Variants of a nanobody against a Prevotellaceae lipocalin-like protein

The target is a lipocalin-like domain-containing protein from Prevotellaceae.

Target sequence: MKKYLFLLLAMLPMLFVSCSSDDDETASLKGTTWVCPDEGEGVRTLVFNKTEFLYTLQSKEETESVKGTYTYNPPLITLTSKDPKTNKEETMTGSINKDKLSIGEIVYTKQ

Starting nanobody, numbered sequentially along the chain: QVQLVETGGGLVQPGGSLRLSCTASGFSFRLYSMHWVRQAPGKGLEWLSGIYSKGLTTFYADSVKGRFTISRDNAKNTLYLQMNSLQPDDTAVYFCAKDPLEFLWGWMSYWGQGTQVTVSS

The two are predicted to dock like this:
């Protein structure tokens, strides 16, 4: 229960500036948190720093987490991670429209 | 405790069909993407198919596309693989696996014991 409040409060430093990435081919989601609550019996969260993401699925029974890197070429976001057992890289592409991030069957809302 | 139990394997002639089941317990099955993989004798693991947590979107390896159908029944905590037009090269132990992510990357935290499928004359 307190985990939702903790995640929401951790979003306080938001990206706000016209960033220097205006001269760059990629953008950054640094400092943003995106949540899909009450989907089924759990909460899905994506947290971004400058180049990395942390995905968390929190359910009644357990919490699962995966880290990786991302690129954001609006509206497209690409997540990349390596299977820790095999070192194989996998990628997945979603899209961002305003405060919504869609990837797979899940739509996350920016906090 | 996560448990995955595969059933439905057996001996079948070339061209035949089998339906595999995977019964899940110890976790909220409906929250997770699920996979089928197989391991033929003396070979590595081969990813076959995946299905998102809501069951609306499915994916297949080229080797089984058009012959195999993955499905799930979230009310019964059960994953299925309908296998048609089976060939000798489909002989393997078949496993279901739990994905920790919605992304269907084939990363599997937990495996069943597997069920043997043998396709021979």

All structures and effects on binding here are computed rather than measured, and reflect how favorably a predicted interface is judged.

The first round makes Y110P in CDR3. Carrying it, the binder is predicted to attach about as firmly as the starting design. The tyrosine only grazes the target's E62, and the proline finds no lasting partner, so there seems to be little at this position to lose. The starting design remains the parent, the best design so far and the one on which the next variant is built.

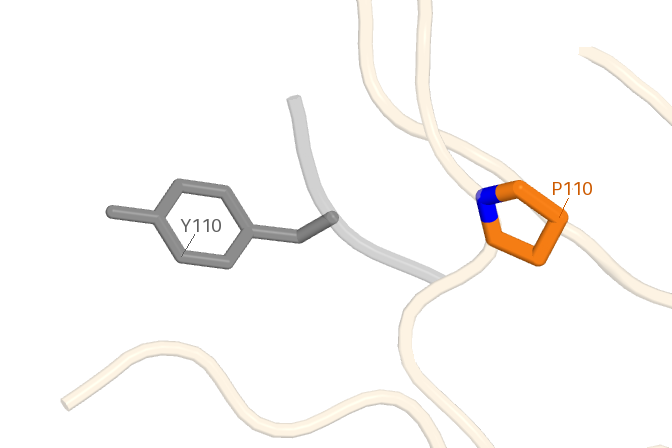
Y110P, with the old binder laid onto the new pose, the old side chain gray and the new one orange; target residues, blue in close-ups, are too distant to be drawn here. Here and below, any dashes link polar atoms that lie close in one sampled model; the discussion ignores those that don't recur across predictions.

With Y32F+K54R+L56S+W107T, the binder likely ranks alongside the parent. In CDR1, F32 lacks the hydroxyl of the tyrosine and trades a hydrogen bond to the target's E62 for packing, while staying against target L57. In CDR2, R54 gains a salt bridge to target D38 but comes near the like charge of target R44, and S56 hydrogen-bonds to target E105 where the leucine lay against it. Both keep their backbone bonds to that glutamate. In CDR3, W107 covers the target's V66, K82 and D83, whereas threonine scarcely reaches V66. Gains and losses may be cancelling, and none of the substitutions is kept.

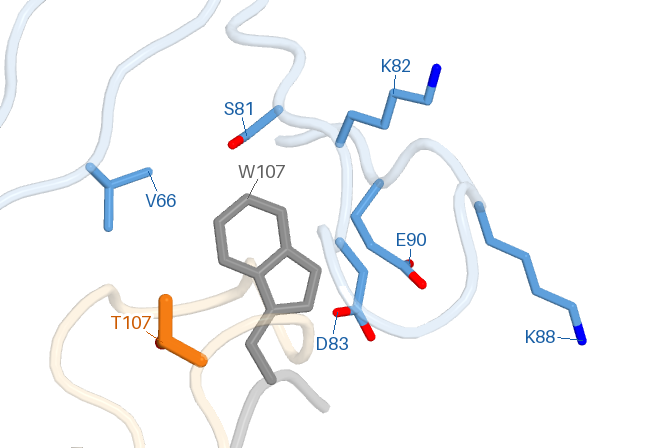
W107T, with target residues V66, S81, K82, D83, K88 and E90.

The binder with Y32I+S53T+K98S+Y110F is a far weaker predicted hit than the parent. It cannot be placed on the target with confidence, so we can only look at what is taken away. The binder's S53 in CDR2 and Y110 in CDR3 make marginal contacts. Its Y32, however, rests on target L57 and hydrogen-bonds to E62, and its K98 in CDR3 forms salt bridges with target E62 and E64. Leaving that acidic patch without its partners is a plausible cause, although no single substitution can be blamed. The parent stays.

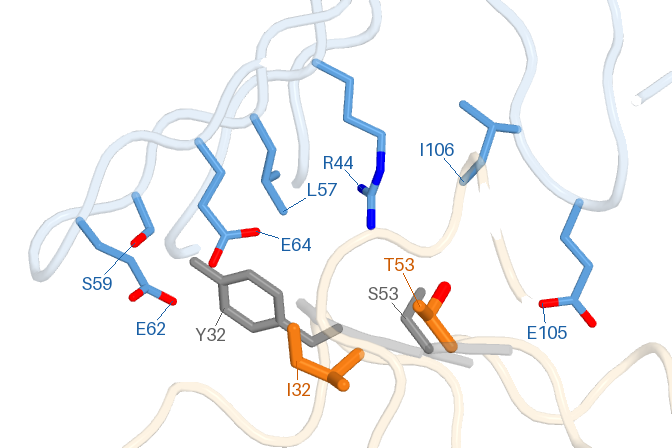
Y32I and S53T, with target residues R44, L57, S59, E62, E64, E105 and I106.

When F27T+R30L+Y52G+K98G is introduced into the parent, predicted binding declines. Again there is no reliable pose to inspect. The CDR1 residues F27 and R30 only brush the target in the parent, but Y52 in CDR2 lies against the target's M92, G104 and E105, and glycine offers no side chain in its place. The binder also loses K98 once more. That shared loss suggests the lysine matters, without proving it, and this variant is dropped too.

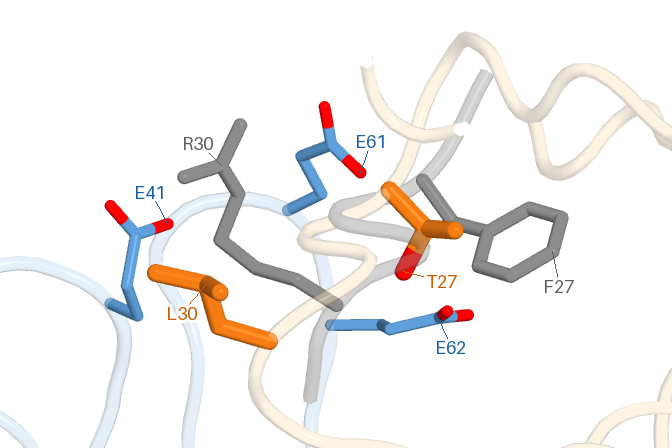
R30L and F27T, with target residues E41, E61 and E62.

Applied to the parent, R30T is predicted to be neutral for binding. Arginine and threonine alike sit at the fringe of the target's E41, so the CDR1 charge apparently contributes little in this pose. Elsewhere, the binder's E102 is no longer close to the like charge of target E105, but that brings no evident benefit. The arginine is retained.

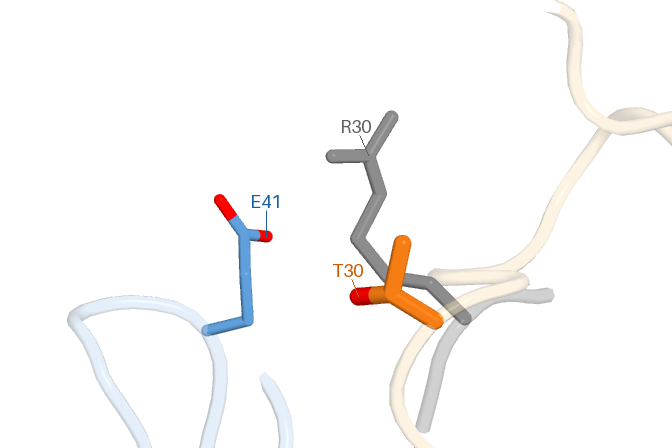
R30T beside target residue E41.

Carrying S109E, the binder is expected to hold the target about as firmly as the parent does. This CDR3 serine makes glancing contact with target E64, and the glutamate makes equally faint contact with K3 and Y4 near the target's N-terminus. The binder's P100 also comes away from target E64 at no apparent cost. The substitution is not carried forward.

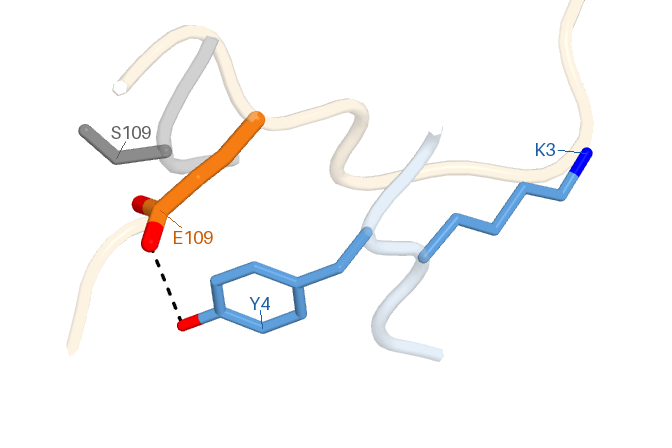
S109E, with the old binder laid onto the new pose and target residues K3 and Y4 drawn.

With L31W, the binder likely ranks level with the parent. The CDR1 leucine leans on target E41 and makes a backbone hydrogen bond to R44. Tryptophan keeps that bond and spreads over the target's D38, E41, G42, V43, R44 and L57, while the neighboring binder Y32 settles against target E62. In exchange, binder K98 loses its salt bridge to E62 and binder P100 its packing against E64. The broader footprint may be paid for by these losses in CDR3, and the parent is unchanged.

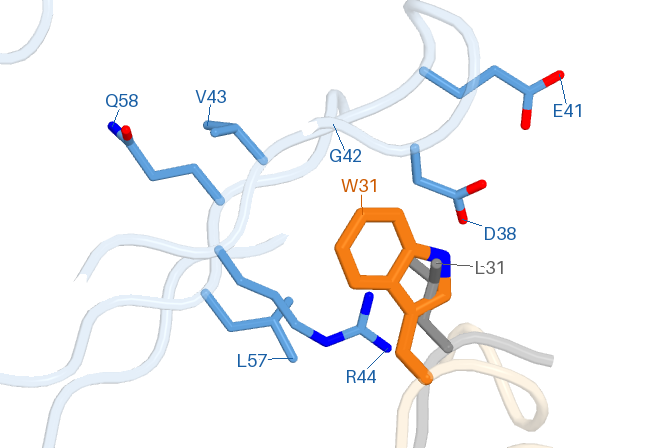
L31W, with target residues D38, E41, G42, V43, R44, L57 and Q58.

The binder with S109D is computed to be a hit comparable to the parent. Where serine just reaches the target's E64, aspartate puts a negative charge beside it. One would expect some repulsion, but any penalty is too small to show, perhaps because the position is peripheral. Serine stays.

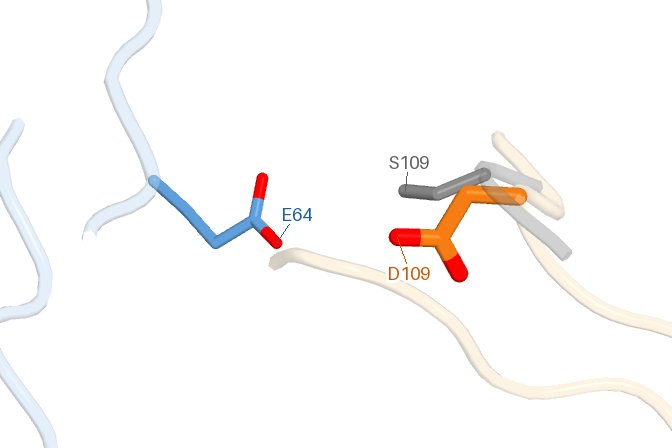
S109D beside target residue E64.

When Y52L is introduced, predicted binding improves. The leucine keeps the tyrosine's packing against the target's loop residues G104 and E105 but gives up M92, and the whole pose shifts. The binder's T57 now lies against target E105, while its W105 leaves target S81. A smaller, aliphatic side chain may let CDR2 seat more comfortably on this loop, although the contacts alone do not establish that. The Y52L variant becomes the parent.

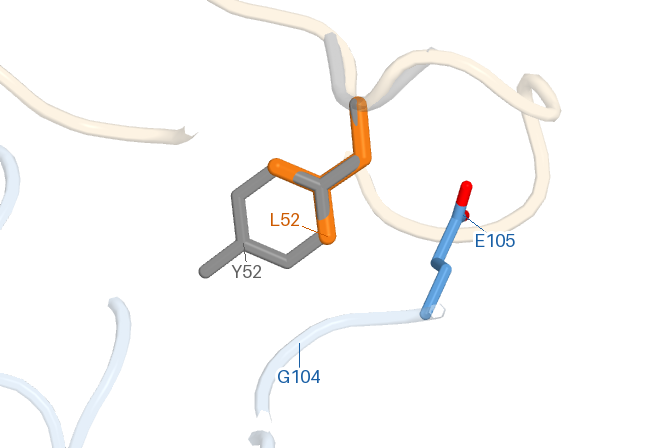
Y52L, with the old binder laid onto the new pose and target residues G104 and E105 drawn.

Applied to this new parent, S28M+L31S+L101F+L104I is predicted to be detrimental to binding. In CDR1, M28 exchanges the serine's hydrogen bond to target E61 for packing against G40 and E41. Binder L31, which in the shifted pose touches target D38, E41 and L57, shrinks to a serine that keeps only L57 and the backbone bond to R44, and binder R30 loses a salt bridge to target D38. In CDR3, F101 adds the target's F53 to Y55 and V66, while I104 loses the leucine's already faint contacts. A loosened CDR1 is a reasonable reading, but the effects cannot be separated. The set is discarded.

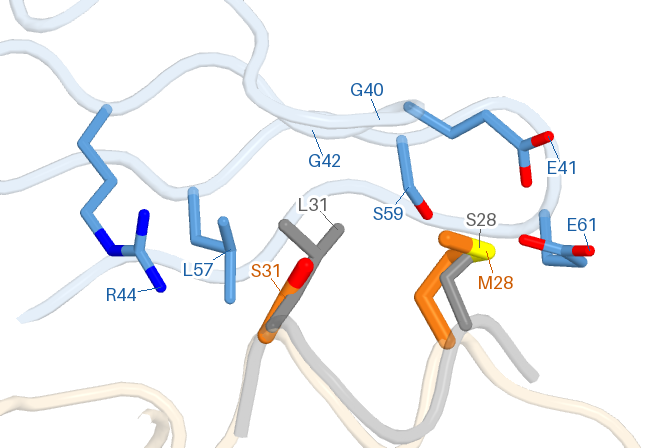
L31S and S28M, with target residues G40, E41, G42, R44, L57, S59 and E61.

Carrying M108F, the binder is predicted to attach with much the same firmness as the parent. The CDR3 methionine skims the target's M1 and K85, and the phenylalanine has no consistent contact. A salt bridge appears between binder E102 and target R44, but the ranking does not move and the methionine is kept.

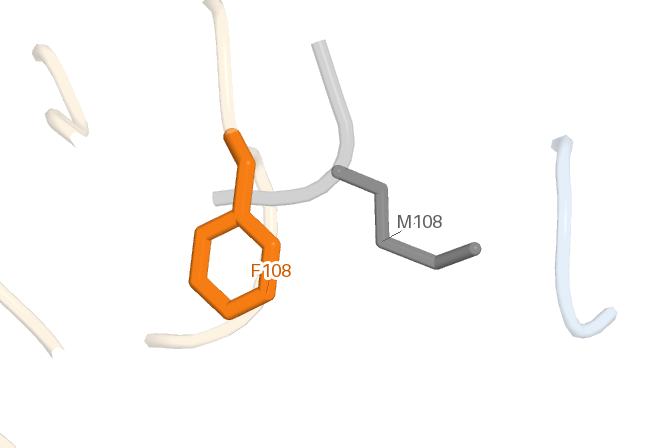
M108F, with the old binder laid onto the new pose and no target residue near enough to be drawn.

With W105R, the binder likely ranks above the parent. In the current pose this CDR3 tryptophan hardly engages the target, just brushing K3 and E90. Arginine forms a salt bridge with that same E90, and the loop gains packing elsewhere, with binder P100 against target L57 and binder L104 against target M92. The benefit could come from the complementary charge, from shedding a bulky, underused ring, or from both. W105R joins Y52L in the parent.

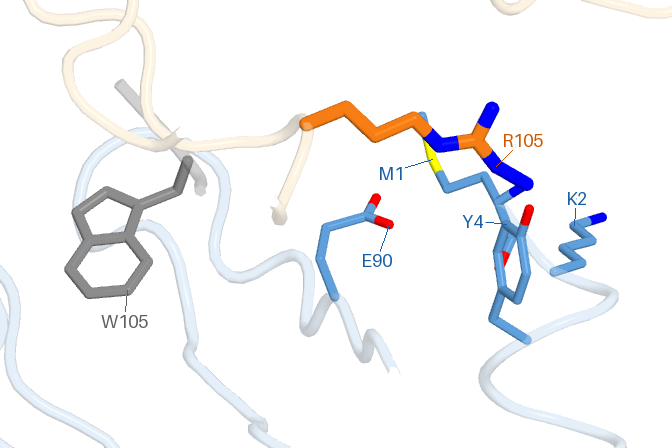
W105R, with the old binder laid onto the new pose and target residues M1, K2, Y4 and E90 drawn.

The binder with S28K+L56G+R105G+M108L is modelled as a hit on a par with the parent. Its K28 swaps the hydrogen bond to target E61 for a salt bridge to E41. Its G56 keeps only the backbone bond to target E105, while binder T57 loses packing and a hydrogen bond there, and binder Y32 loses a hydrogen bond to target E64. In CDR3, G105 forfeits the salt bridge to target E90, but L108, L101 and L104 pick up the target's T86, F53 and L79, respectively. Either these gains compensate, or the arginine's charge matters less than the removal of the tryptophan. The parent stands.

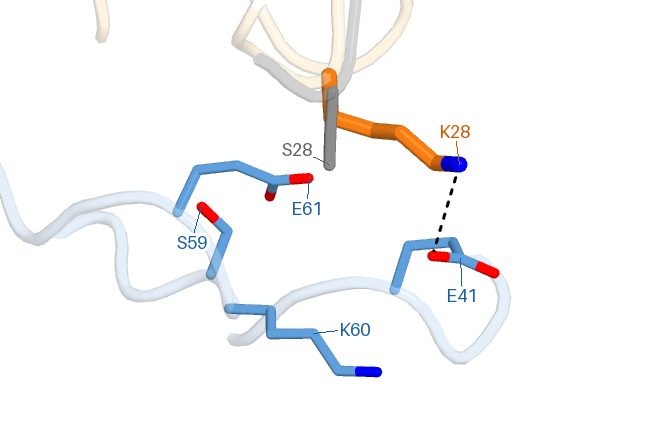
S28K, with target residues E41, S59, K60 and E61.

When G55F is introduced into CDR2, predicted binding holds steady. The ring lies against target E105, which the glycine hardly reaches, but binder K54 and L56 lose their backbone hydrogen bonds to that residue and binder L52 lifts off target G104. Farther away, binder M108 gains a backbone bond to target D83 and binder W111 meets target T86. New contacts seem merely to replace old ones, and the glycine stays.

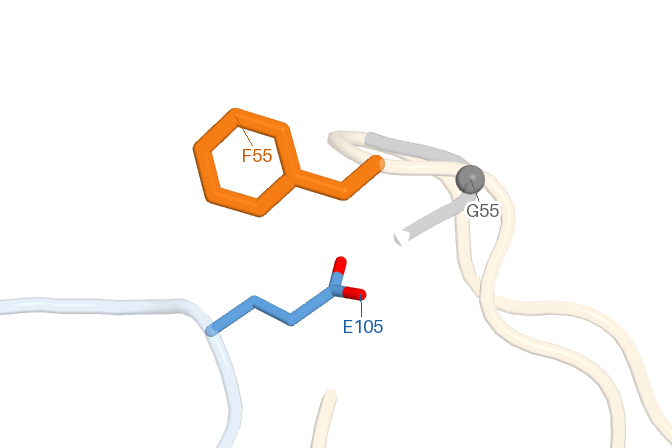
G55F beside target residue E105.

Applied to the parent, S28Y is predicted to harm binding. The serine's hydrogen bond to target E61 is gone and the nanobody adopts a different pose, with Y28 making a backbone bond to the target's D83 and resting on P84 and K85. The large ring may fit poorly at the original site, where serine and, in combination, a flexible lysine are accepted. The substitution is left behind.

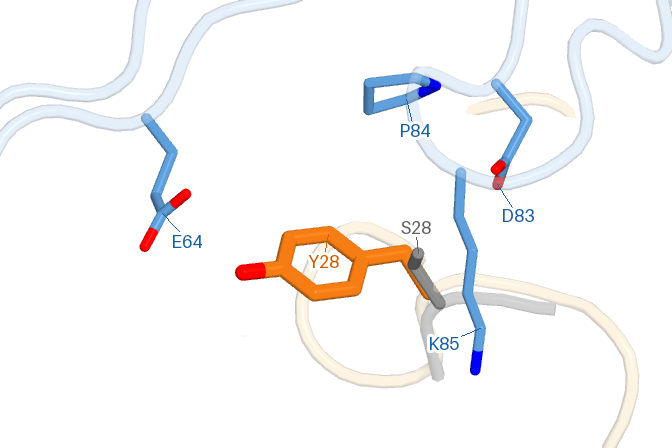
S28Y, with the old binder laid onto the new pose and target residues E64, D83, P84 and K85 drawn.

Carrying F27N+S53H+F103M+W107H, the binder is predicted to attach more firmly than the parent. Previously marginal positions become engaged: N27 in CDR1 makes a backbone hydrogen bond to target E61, and H53 in CDR2 nestles against target E105 and I106. In CDR3, F103 sits among the target's hydrophobic F53, Y55, L79, M92 and I103, whereas M103 lies along T80, E90 and T91. Binder H107 keeps the tryptophan's contact with target V66 and P84, and hydrogen-bonds to S81 and the backbone of K82, as suits a smaller, more polar ring. Elsewhere, binder Y32 gains packing against target E64, binder L101 reaches target F53 and binder E102 bonds to the backbone of target E105, though the binder's T57 and L104 lose some packing. The added hydrogen bonds may explain the gain, but the credit belongs to the set, which is kept whole.

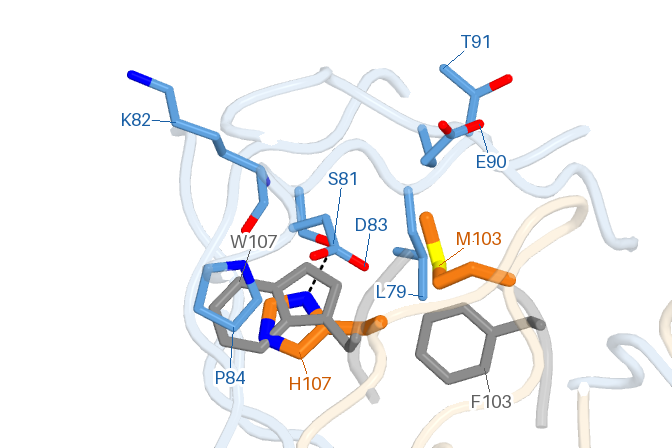
F103M and W107H, with target residues L79, S81, K82, D83, P84, E90 and T91.

The best design overall is therefore F27N+Y52L+S53H+F103M+W105R+W107H. It ranks far above the starting nanobody in predicted binding, and its interface is modelled with moderate confidence.

Its sequence: QVQLVETGGGLVQPGGSLRLSCTASGNSFRLYSMHWVRQAPGKGLEWLSGILHKGLTTFYADSVKGRFTISRDNAKNTLYLQMNSLQPDDTAVYFCAKDPLEMLRGHMSYWGQGTQVTVSS

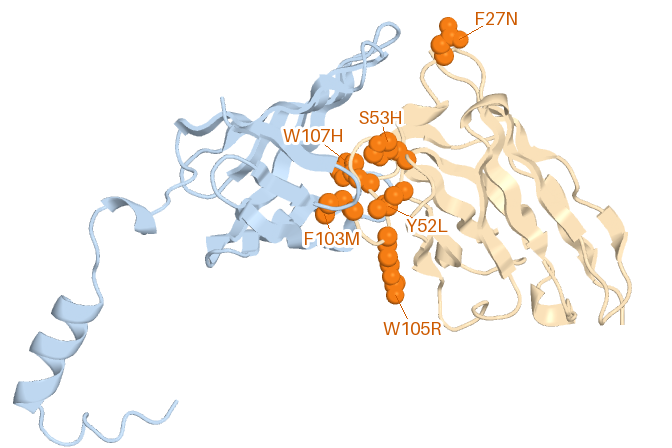
The whole final complex, with the target pale blue, the binder pale orange and the side chains that differ from the start shown as orange spheres.

The predictions favor a binder that meets the target's acidic E61, E62 and E64 with hydrogen-bond donors and a positive charge, here S28, Y32 and K98, with a large hydrophobic residue at binder position 31 lying against target E41 and L57. In CDR2 they prefer leucine to tyrosine at 52, with the backbone of 54, 56 and 57 bonding to target E105. In CDR3, P100 and L101 supply nonpolar contact to the target's strands around Y55, L57 and V66, and arginine does better than tryptophan at 105, near target E90, although its salt bridge may be dispensable. The binder's N27, H53, M103 and H107 are favored as a group, while the single substitutions at its positions 30, 55, 108, 109 and 110 make little difference.

The predictions argue against tyrosine at binder position 28 and, less certainly because the evidence comes from combined substitutions, against removing K98 or cutting positions 31 and 52 down to very small residues. Nor do they reward bulk for its own sake: the aromatic rings at binder positions 31 and 55 touch more of the target, but come with lost polar contacts and no predicted gain.